# Side-chain swaps in a nanobody against an Activator of Hsp90 ATPase homologue

The nanobody covered a surface of helix, strand and loop where tryptophans and histidines lay beside acidic side chains. This surface belonged to an Activator of Hsp90 ATPase homologue 1/2-like C-terminal domain-containing protein from Stappiaceae.

Target: MSAVQIDLAKECQAPAEHLWDILVSPRLWWGEGVVLDPVSGGRFFEPWKDAAGEHHTHGRVLEIQAPNFLLLKWWDEGWSFETEVSFQISALKAGSHIRLVHSGWQAAPEAEQRDLIAAHRQGWSYHLENLVTFAGKN

Starting nanobody: QWQLVESGGGLVQAGGSLRLSCTASGFTVSDPIIGWYRQTAGNEREWVAFIDPRGSTNYADSVKGRFTISRDNAKNTVYLQMNSLKPEDTAVYYCAAMAVLHLYRKHWGQGTPVTVSS

Backbone model:
């Protein structure tokens, strides 16, 4: 049946600790206005725009274990539901590995779930590539 | 206001080629993800190709190797080069602009029809 979660993984040339430092500094790889306070209960914030104007995505740090694990509550303004995004970083013999899981889509209206999941999978693939590329070069 | 205008559709024989254009106004075409979709009567719009702000591209399996999406920033335009066309490529083709991570909020063009005859 359809996947109810997004589950992406990438390798990075940088060591795990460096990838972590970049991950928790989203101004470096995502955008200047993106905020993450990397402590339990900390805030996540992303401003973005479309044809209708300016919008905001919000999150909150539910769990954090530097340099390996970050779990966020995640919702766009206007959603009647919330989701969860986790990042798991592990060391490799050379470099590091990161896995992203975005789950909780069953709380979204059933008619919207497929499109929401597809959209976020595509966007996370874009962002993860930027993250690992930036961390590997800097 | 954001606008997208598709052009370049038409009638072509199987095996032929067409280039579709999607010209943006009201925003810089390299800022969002731009996608091509296609639709046959009675069906949902089917994703065909994406180009992201970095210029990275992705394609549906049904068109890989035959279609190429590209962007000309000076003309604020995205193209879909369609080669080796088949009758099953017959559809109305739409471009869409979407914020990264928020592709569920699409801004659509009006569409350009493509008919591939055998």
């Amino acid at each position: 049946m359809s996947a109810v979660q997004i589950d992406l993984a990438k390798e990075c040339q940088a060591p795990a600790e460096h990838l972590w430092d970049i991950l928790v500094s989203p101004r470096l790889w995502w955008g200047e206005g993106v905020v993450l306070d990397p402590v339990s209960g900390g805030r996540f914030f992303e401003p973005w725009k479309d044809a209708a104007g300016e919008h905001h995505t919000h999150g909150r740090v539910l769990e954090i274990q530097a340099p390996n694990f970050l779990l966020l509550k995640w919702w766009d303004e206007g959603w009647s539901f919330e989701t969860e995004v986790s990042f798991q970083i592990s060391a490799l013999k050379a470099g590091s590995h990161i896995r992203l899981v975005h789950s909780g889509w069953q709380a979204a209206p059933e008619a919207e779930q497929r499109d929401l999941i597809a959209a976020h999978r595509q966007g996370w693939s874009y962002h993860l590539e930027n993250l690992v590329t930036f961390a590997g070069k800097n | 206001q954001w606008q997208l205008v598709e052009s370049g559709g038409g009638l072509v024989q199987a095996g032929g080629s067409l280039r579709l254009s999607c010209t943006a106004s009201g925003f810089t075409v390299s800022d969002p993800i731009i996608g091509w979709y296609r639709q046959t009567a009675g069906n949902e719009r089917e994703w065909v190709a994406f180009i992201d702000p970095r210029g990275s591209t992705n394609y549906a399996d049904s068109v890989k190797g035959r279609f190429t999406i590209s962007r000309d920033n000076a003309k604020n335009t995205v193209y879909l080069q369609m080669n080796s066309l088949k009758p099953e490529d017959t559809a109305v083709y739409y471009c869409a602009a979407m914020a990264v991570l928020h592709l569920y909020r699409k801004h659509w063009g009006q569409g350009t029809p493509v008919t591939v005859s055998s």

All structures were modelled, and every binding effect is a prediction rather than a measurement. Residues are numbered sequentially along each chain, not by an antibody scheme. Each variant carried one swap in the incumbent, the best nanobody so far, and was compared with it.

## Isoleucine in place of Leu101

Predicted binding after this swap was worse than the incumbent's. In CDR3, Leu101 had nestled among target Trp30, Trp74, His120, Gly123, Trp124 and His127. Isoleucine could not be placed reliably; its earlier branch point may suit this aromatic pocket poorly.

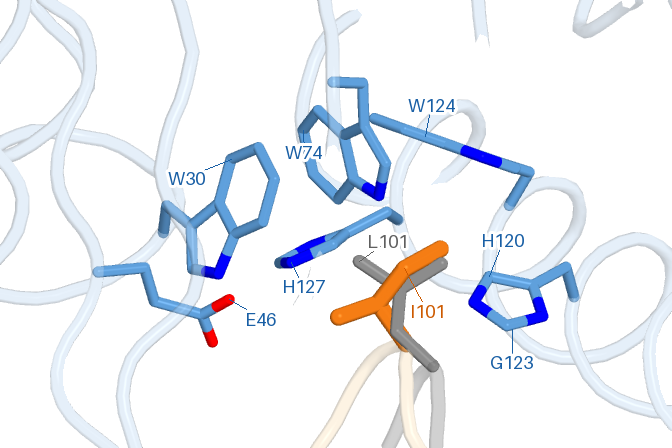
Isoleucine (orange) in place of Leu101 (gray), with target residues including Trp30, Trp74 and Trp124 in blue. Here and below, any dashes link polar atoms that lie close in one sampled model; the discussion ignores those that don't recur across predictions.

## Valine in place of Tyr104

In the Val104 variant, the nanobody's modelled hold was weaker. The CDR3 tyrosine had hydrogen-bonded to target Asp76 and lain against Trp79, Leu116, Ala119 and His120. Valine's position was uncertain, but it lacks both the reach and the hydroxyl for that role.

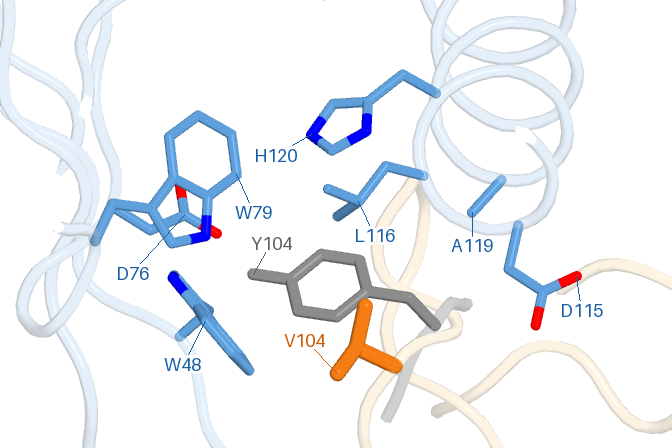
Valine in place of Tyr104, overlaid on the earlier pose with target Asp76, Trp79 and His120.

## Alanine in place of Leu103

With alanine here, the complex was predicted to form far more readily, and this variant became the incumbent. The CDR3 leucine had touched target Ala119 and Gln122, whereas alanine touched only Ala119. A gain despite less contact suggested that leucine had crowded the target helix.

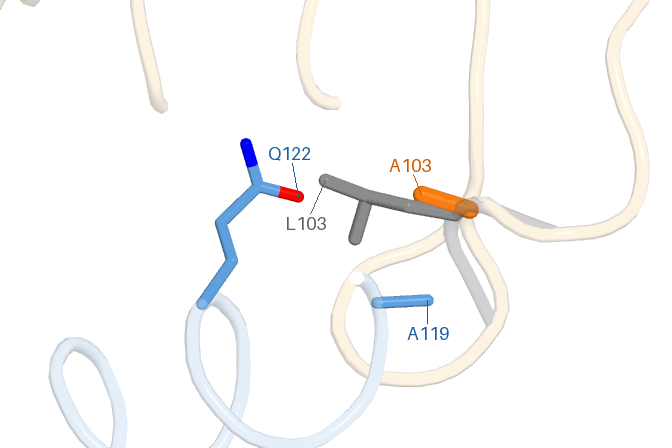
Alanine in place of Leu103, with target Ala119 and Gln122.

## Phenylalanine in place of His102

Computed binding with phenylalanine was far worse than the incumbent's. His102, in CDR3, had hydrogen-bonded to target Glu46, Trp48 and Asp76. Phenylalanine gave no dependable model, but its nonpolar ring would probably leave those groups without a partner.

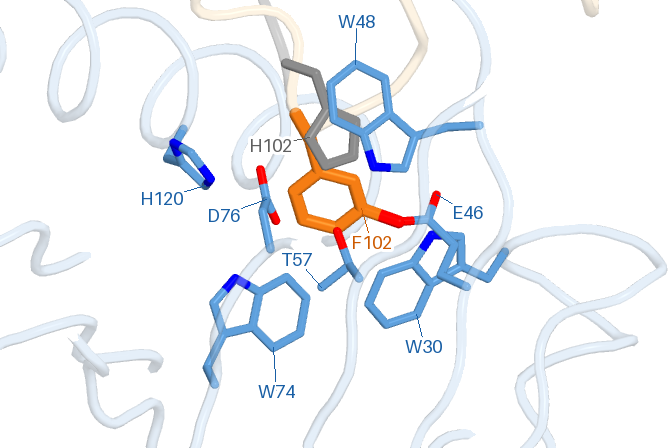
Phenylalanine in place of His102, with target Glu46, Trp48 and Asp76.

## Tyrosine in place of Pro53

In the Tyr53 variant, the predicted hold was weaker. The CDR2 proline had rested on target Tyr126, while tyrosine only grazed Trp30, Tyr126 and Asn130. Nanobody Tyr104 also lost contact with target Trp79, possibly reflecting a shifted fit.

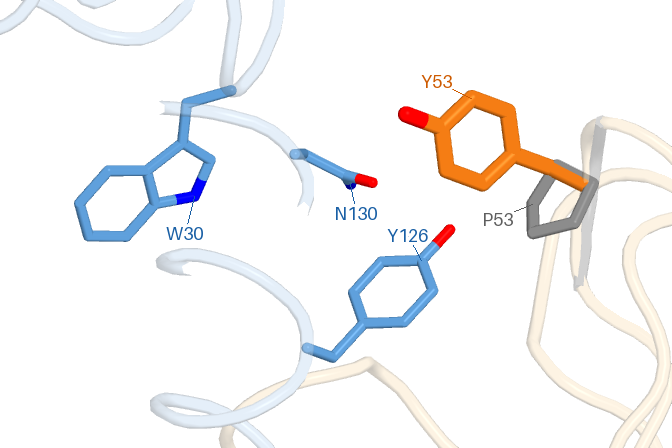
Tyrosine in place of Pro53, with the earlier nanobody overlaid on the new pose beside target Trp30, Tyr126 and Asn130.

## Tyrosine in place of Arg105

Upon this CDR3 swap, the complex was expected to form less readily. Tyrosine kept the contact with target Trp48 but traded a salt bridge with Asp50 for a hydrogen bond to the Glu77 backbone. Losing the charge pair was a plausible cause, although contacts elsewhere also changed.

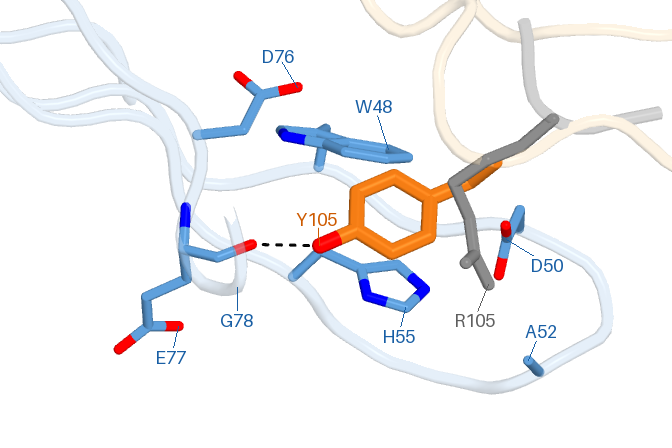
Tyrosine in place of Arg105, with target Trp48, Asp50 and Glu77.

## Valine in place of Pro53

Modelled binding with valine was far worse than the incumbent's. Both proline and valine lay against target Tyr126, so the contacts did not explain the loss.

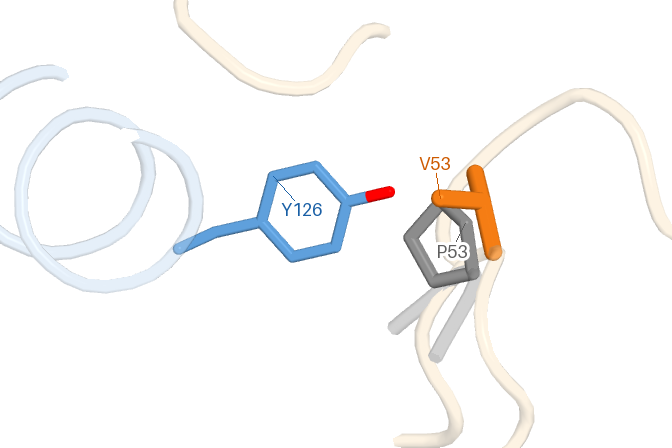
Valine in place of Pro53, with target Tyr126.

## Tyrosine in place of His102

In the Tyr102 variant, the predicted hold was essentially unchanged, and histidine stayed. Tyrosine kept a hydrogen bond to target Glu46 and added one to Thr57, losing those to Trp48 and Asp76. Because it differs from phenylalanine only by a hydroxyl, hydrogen bonding appeared to matter here.

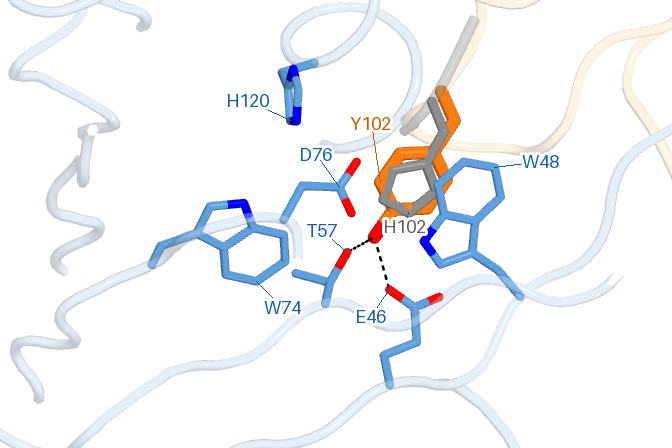
Tyrosine in place of His102, with target Glu46, Trp48 and Thr57.

## Aspartate in place of Ala103

With aspartate, the complex was predicted to form far less readily. Like alanine, it touched target Ala119. A methyl group offers a carboxylate nothing in exchange for displaced water, which may account for the penalty.

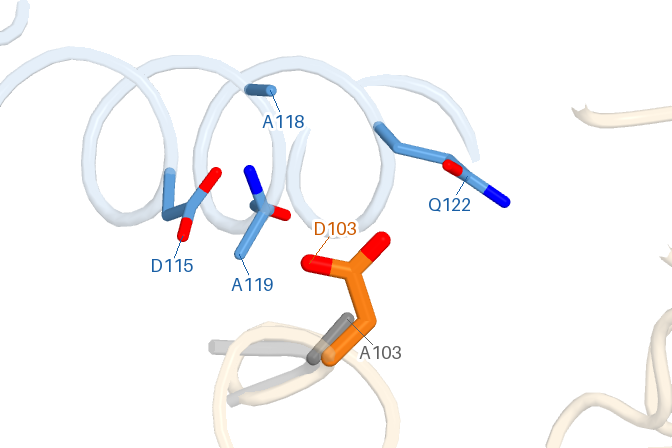
Aspartate in place of Ala103, with target Asp115, Ala119 and Gln122.

## Alanine in place of Pro53

Computed binding after this swap was far worse than the incumbent's. Alanine only brushed target Tyr126, where proline had sat snugly. Together with the tyrosine and valine results, this suggested that proline's ring shape or backbone restraint was important.

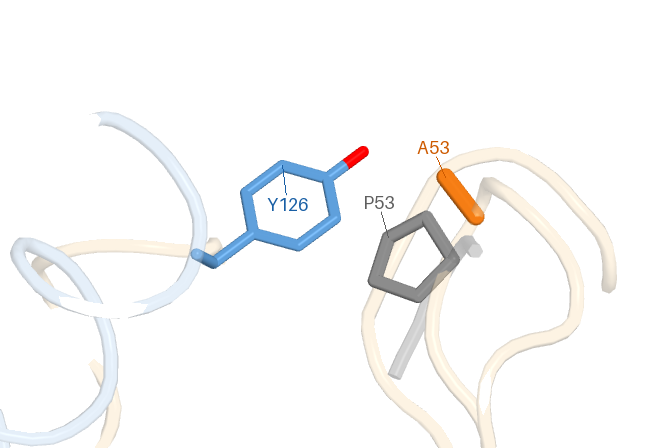
Alanine in place of Pro53, with target Tyr126.

## Leucine in place of Ile33

In the Leu33 variant, the modelled hold was weaker. Either CDR1 side chain touched target Gln122. Nanobody Val100 lost contact with target His127 while nanobody His102 gained packing against target Glu46, hinting at an indirect effect through CDR3.

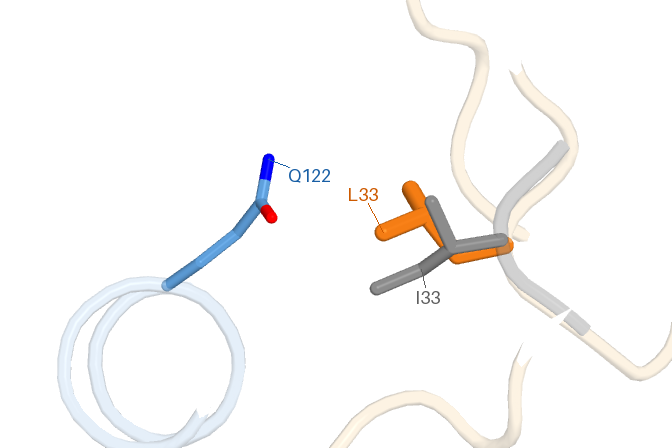
Leucine in place of Ile33, with target Gln122.

## Aspartate in place of Val100

Upon this CDR3 swap, the complex was expected to form far less readily. Valine had covered target Gly123, Tyr126 and His127. No trustworthy placement emerged for aspartate, whose charge would probably be costly to bury against this helix face.

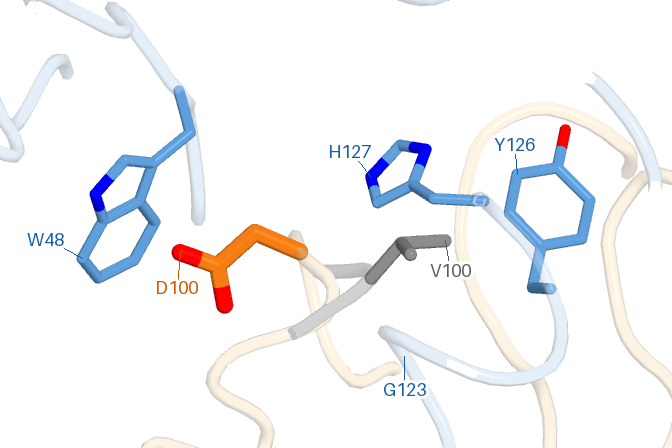
Aspartate in place of Val100, overlaid on the earlier pose with target Gly123, Tyr126 and His127.

## Tryptophan in place of Ala103

Predicted binding with tryptophan was far worse than the incumbent's. It touched target Gln122 as well as Ala119, as leucine had, and nanobody Tyr104 lost contact with target Trp79. Bulk again seemed to hinder the loop's approach.

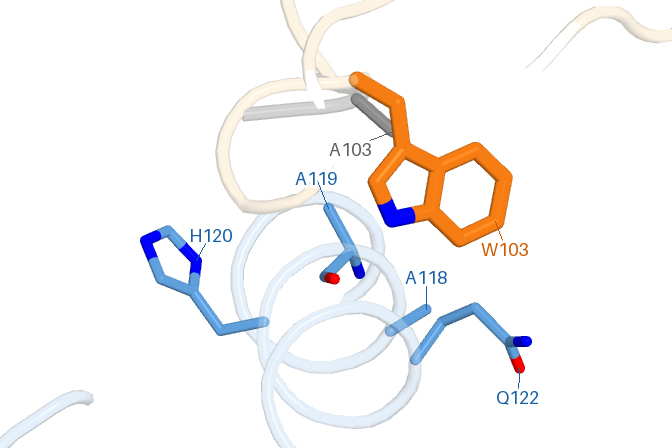
Tryptophan in place of Ala103, with target Ala119 and Gln122.

## Glutamine in place of Phe50

In the Gln50 variant, the computed hold was stronger, making it the incumbent. The CDR2 phenylalanine had merely leaned on target Gln122, whereas glutamine hydrogen-bonded to it, probably a better match for an amide. Nanobody Arg54 and His102 also gained packing against target Glu129 and Glu46, respectively.

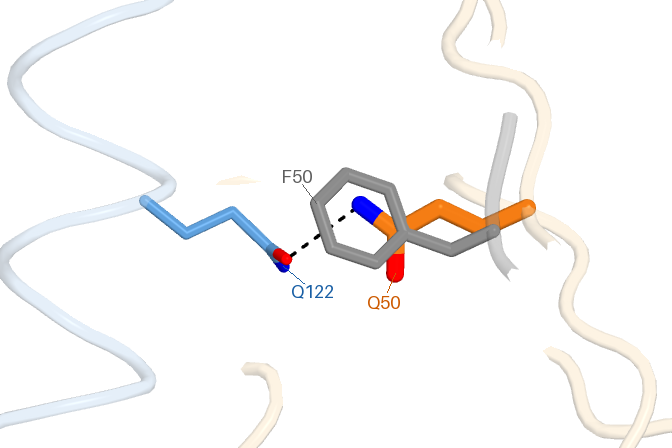
Glutamine in place of Phe50, with target Gln122.

## Arginine in place of His102

With arginine, the complex was predicted to form about as readily, and histidine was retained. Arginine made salt bridges with target Glu46 and Asp76, where histidine had made hydrogen bonds, and also hydrogen-bonded to Thr57. The cost of burying its charge may have offset these gains.

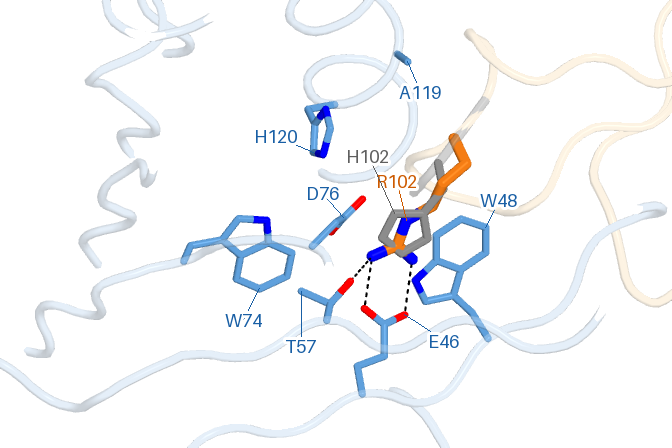
Arginine in place of His102, with target Glu46, Thr57 and Asp76.

## Tyrosine in place of Pro32

Modelled binding with tyrosine was better than the incumbent's, and the swap was kept. The CDR1 proline had made no consistent contact, whereas tyrosine hydrogen-bonded to the backbone of target Lys49. Its longer reach apparently extended the interface.

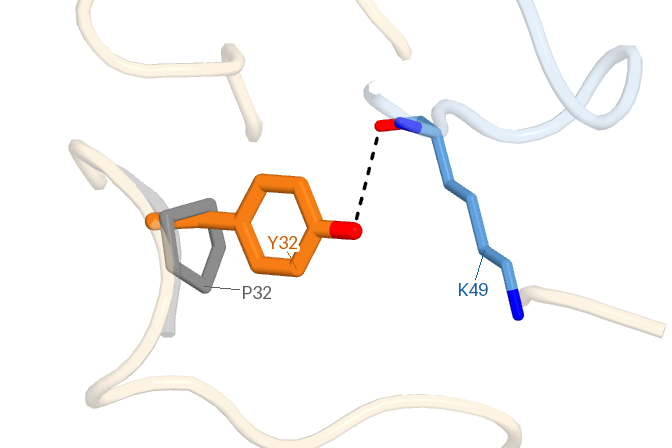
Tyrosine in place of Pro32, with target Lys49.

## Arginine in place of Gln50

In the Arg50 variant, the predicted hold was about the same, so glutamine stayed. Arginine preserved the hydrogen bond to target Gln122 and added packing against it, suggesting that the bond mattered more than side-chain length or charge.

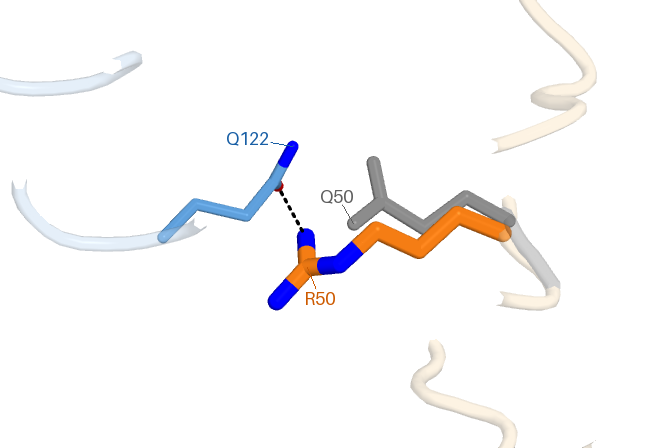
Arginine in place of Gln50, with target Gln122.

## Tyr32, Gln50 and Ala103 together

The best design carried tyrosine in place of Pro32, glutamine in place of Phe50 and alanine in place of Leu103. Its predicted binding was far better than the starting nanobody's, and its interface was modelled with confidence.

Final nanobody: QWQLVESGGGLVQAGGSLRLSCTASGFTVSDYIIGWYRQTAGNEREWVAQIDPRGSTNYADSVKGRFTISRDNAKNTVYLQMNSLKPEDTAVYYCAAMAVLHAYRKHWGQGTPVTVSS

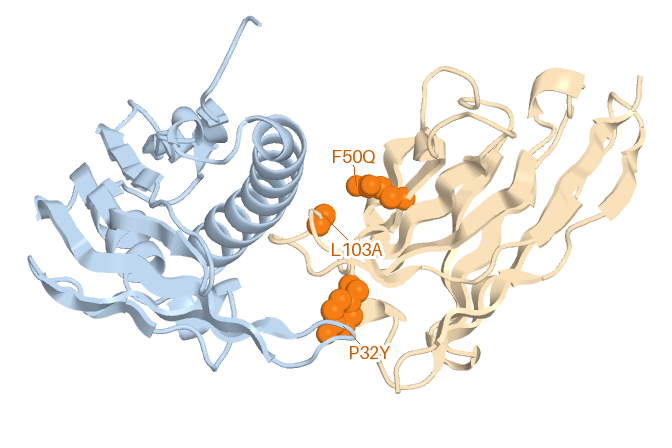
The final complex, with the target pale blue, the nanobody pale orange and its Tyr32, Gln50 and Ala103 side chains as orange spheres.

## What the target wants from a binder

The predictions favored an interface centered on CDR3. They preferred nonpolar Val100 against the target helix, Leu101 in the aromatic pocket, Tyr104 reaching target Asp76, and Arg105 paired with target Asp50. Nanobody position 102 appeared to need a hydrogen-bond donor for target Glu46, with histidine, tyrosine and arginine serving comparably, while position 103 did best with small, uncharged alanine.

Around this core, they favored nanobody Pro53 against target Tyr126, nanobody Tyr32 reaching the backbone of target Lys49, and, facing target Gln122, nanobody Ile33 and a hydrogen-bonding glutamine or arginine at 50.

The nanobody changes they disfavored were aspartate at 100 or 103, bulk at 103, a purely nonpolar ring at 102, a short side chain at 104, loss of the charge at 105, and every tested replacement of Pro53. Even exchanging leucine and isoleucine, at 33 or 101, weakened predicted binding, suggesting that shape mattered as well as hydrophobicity.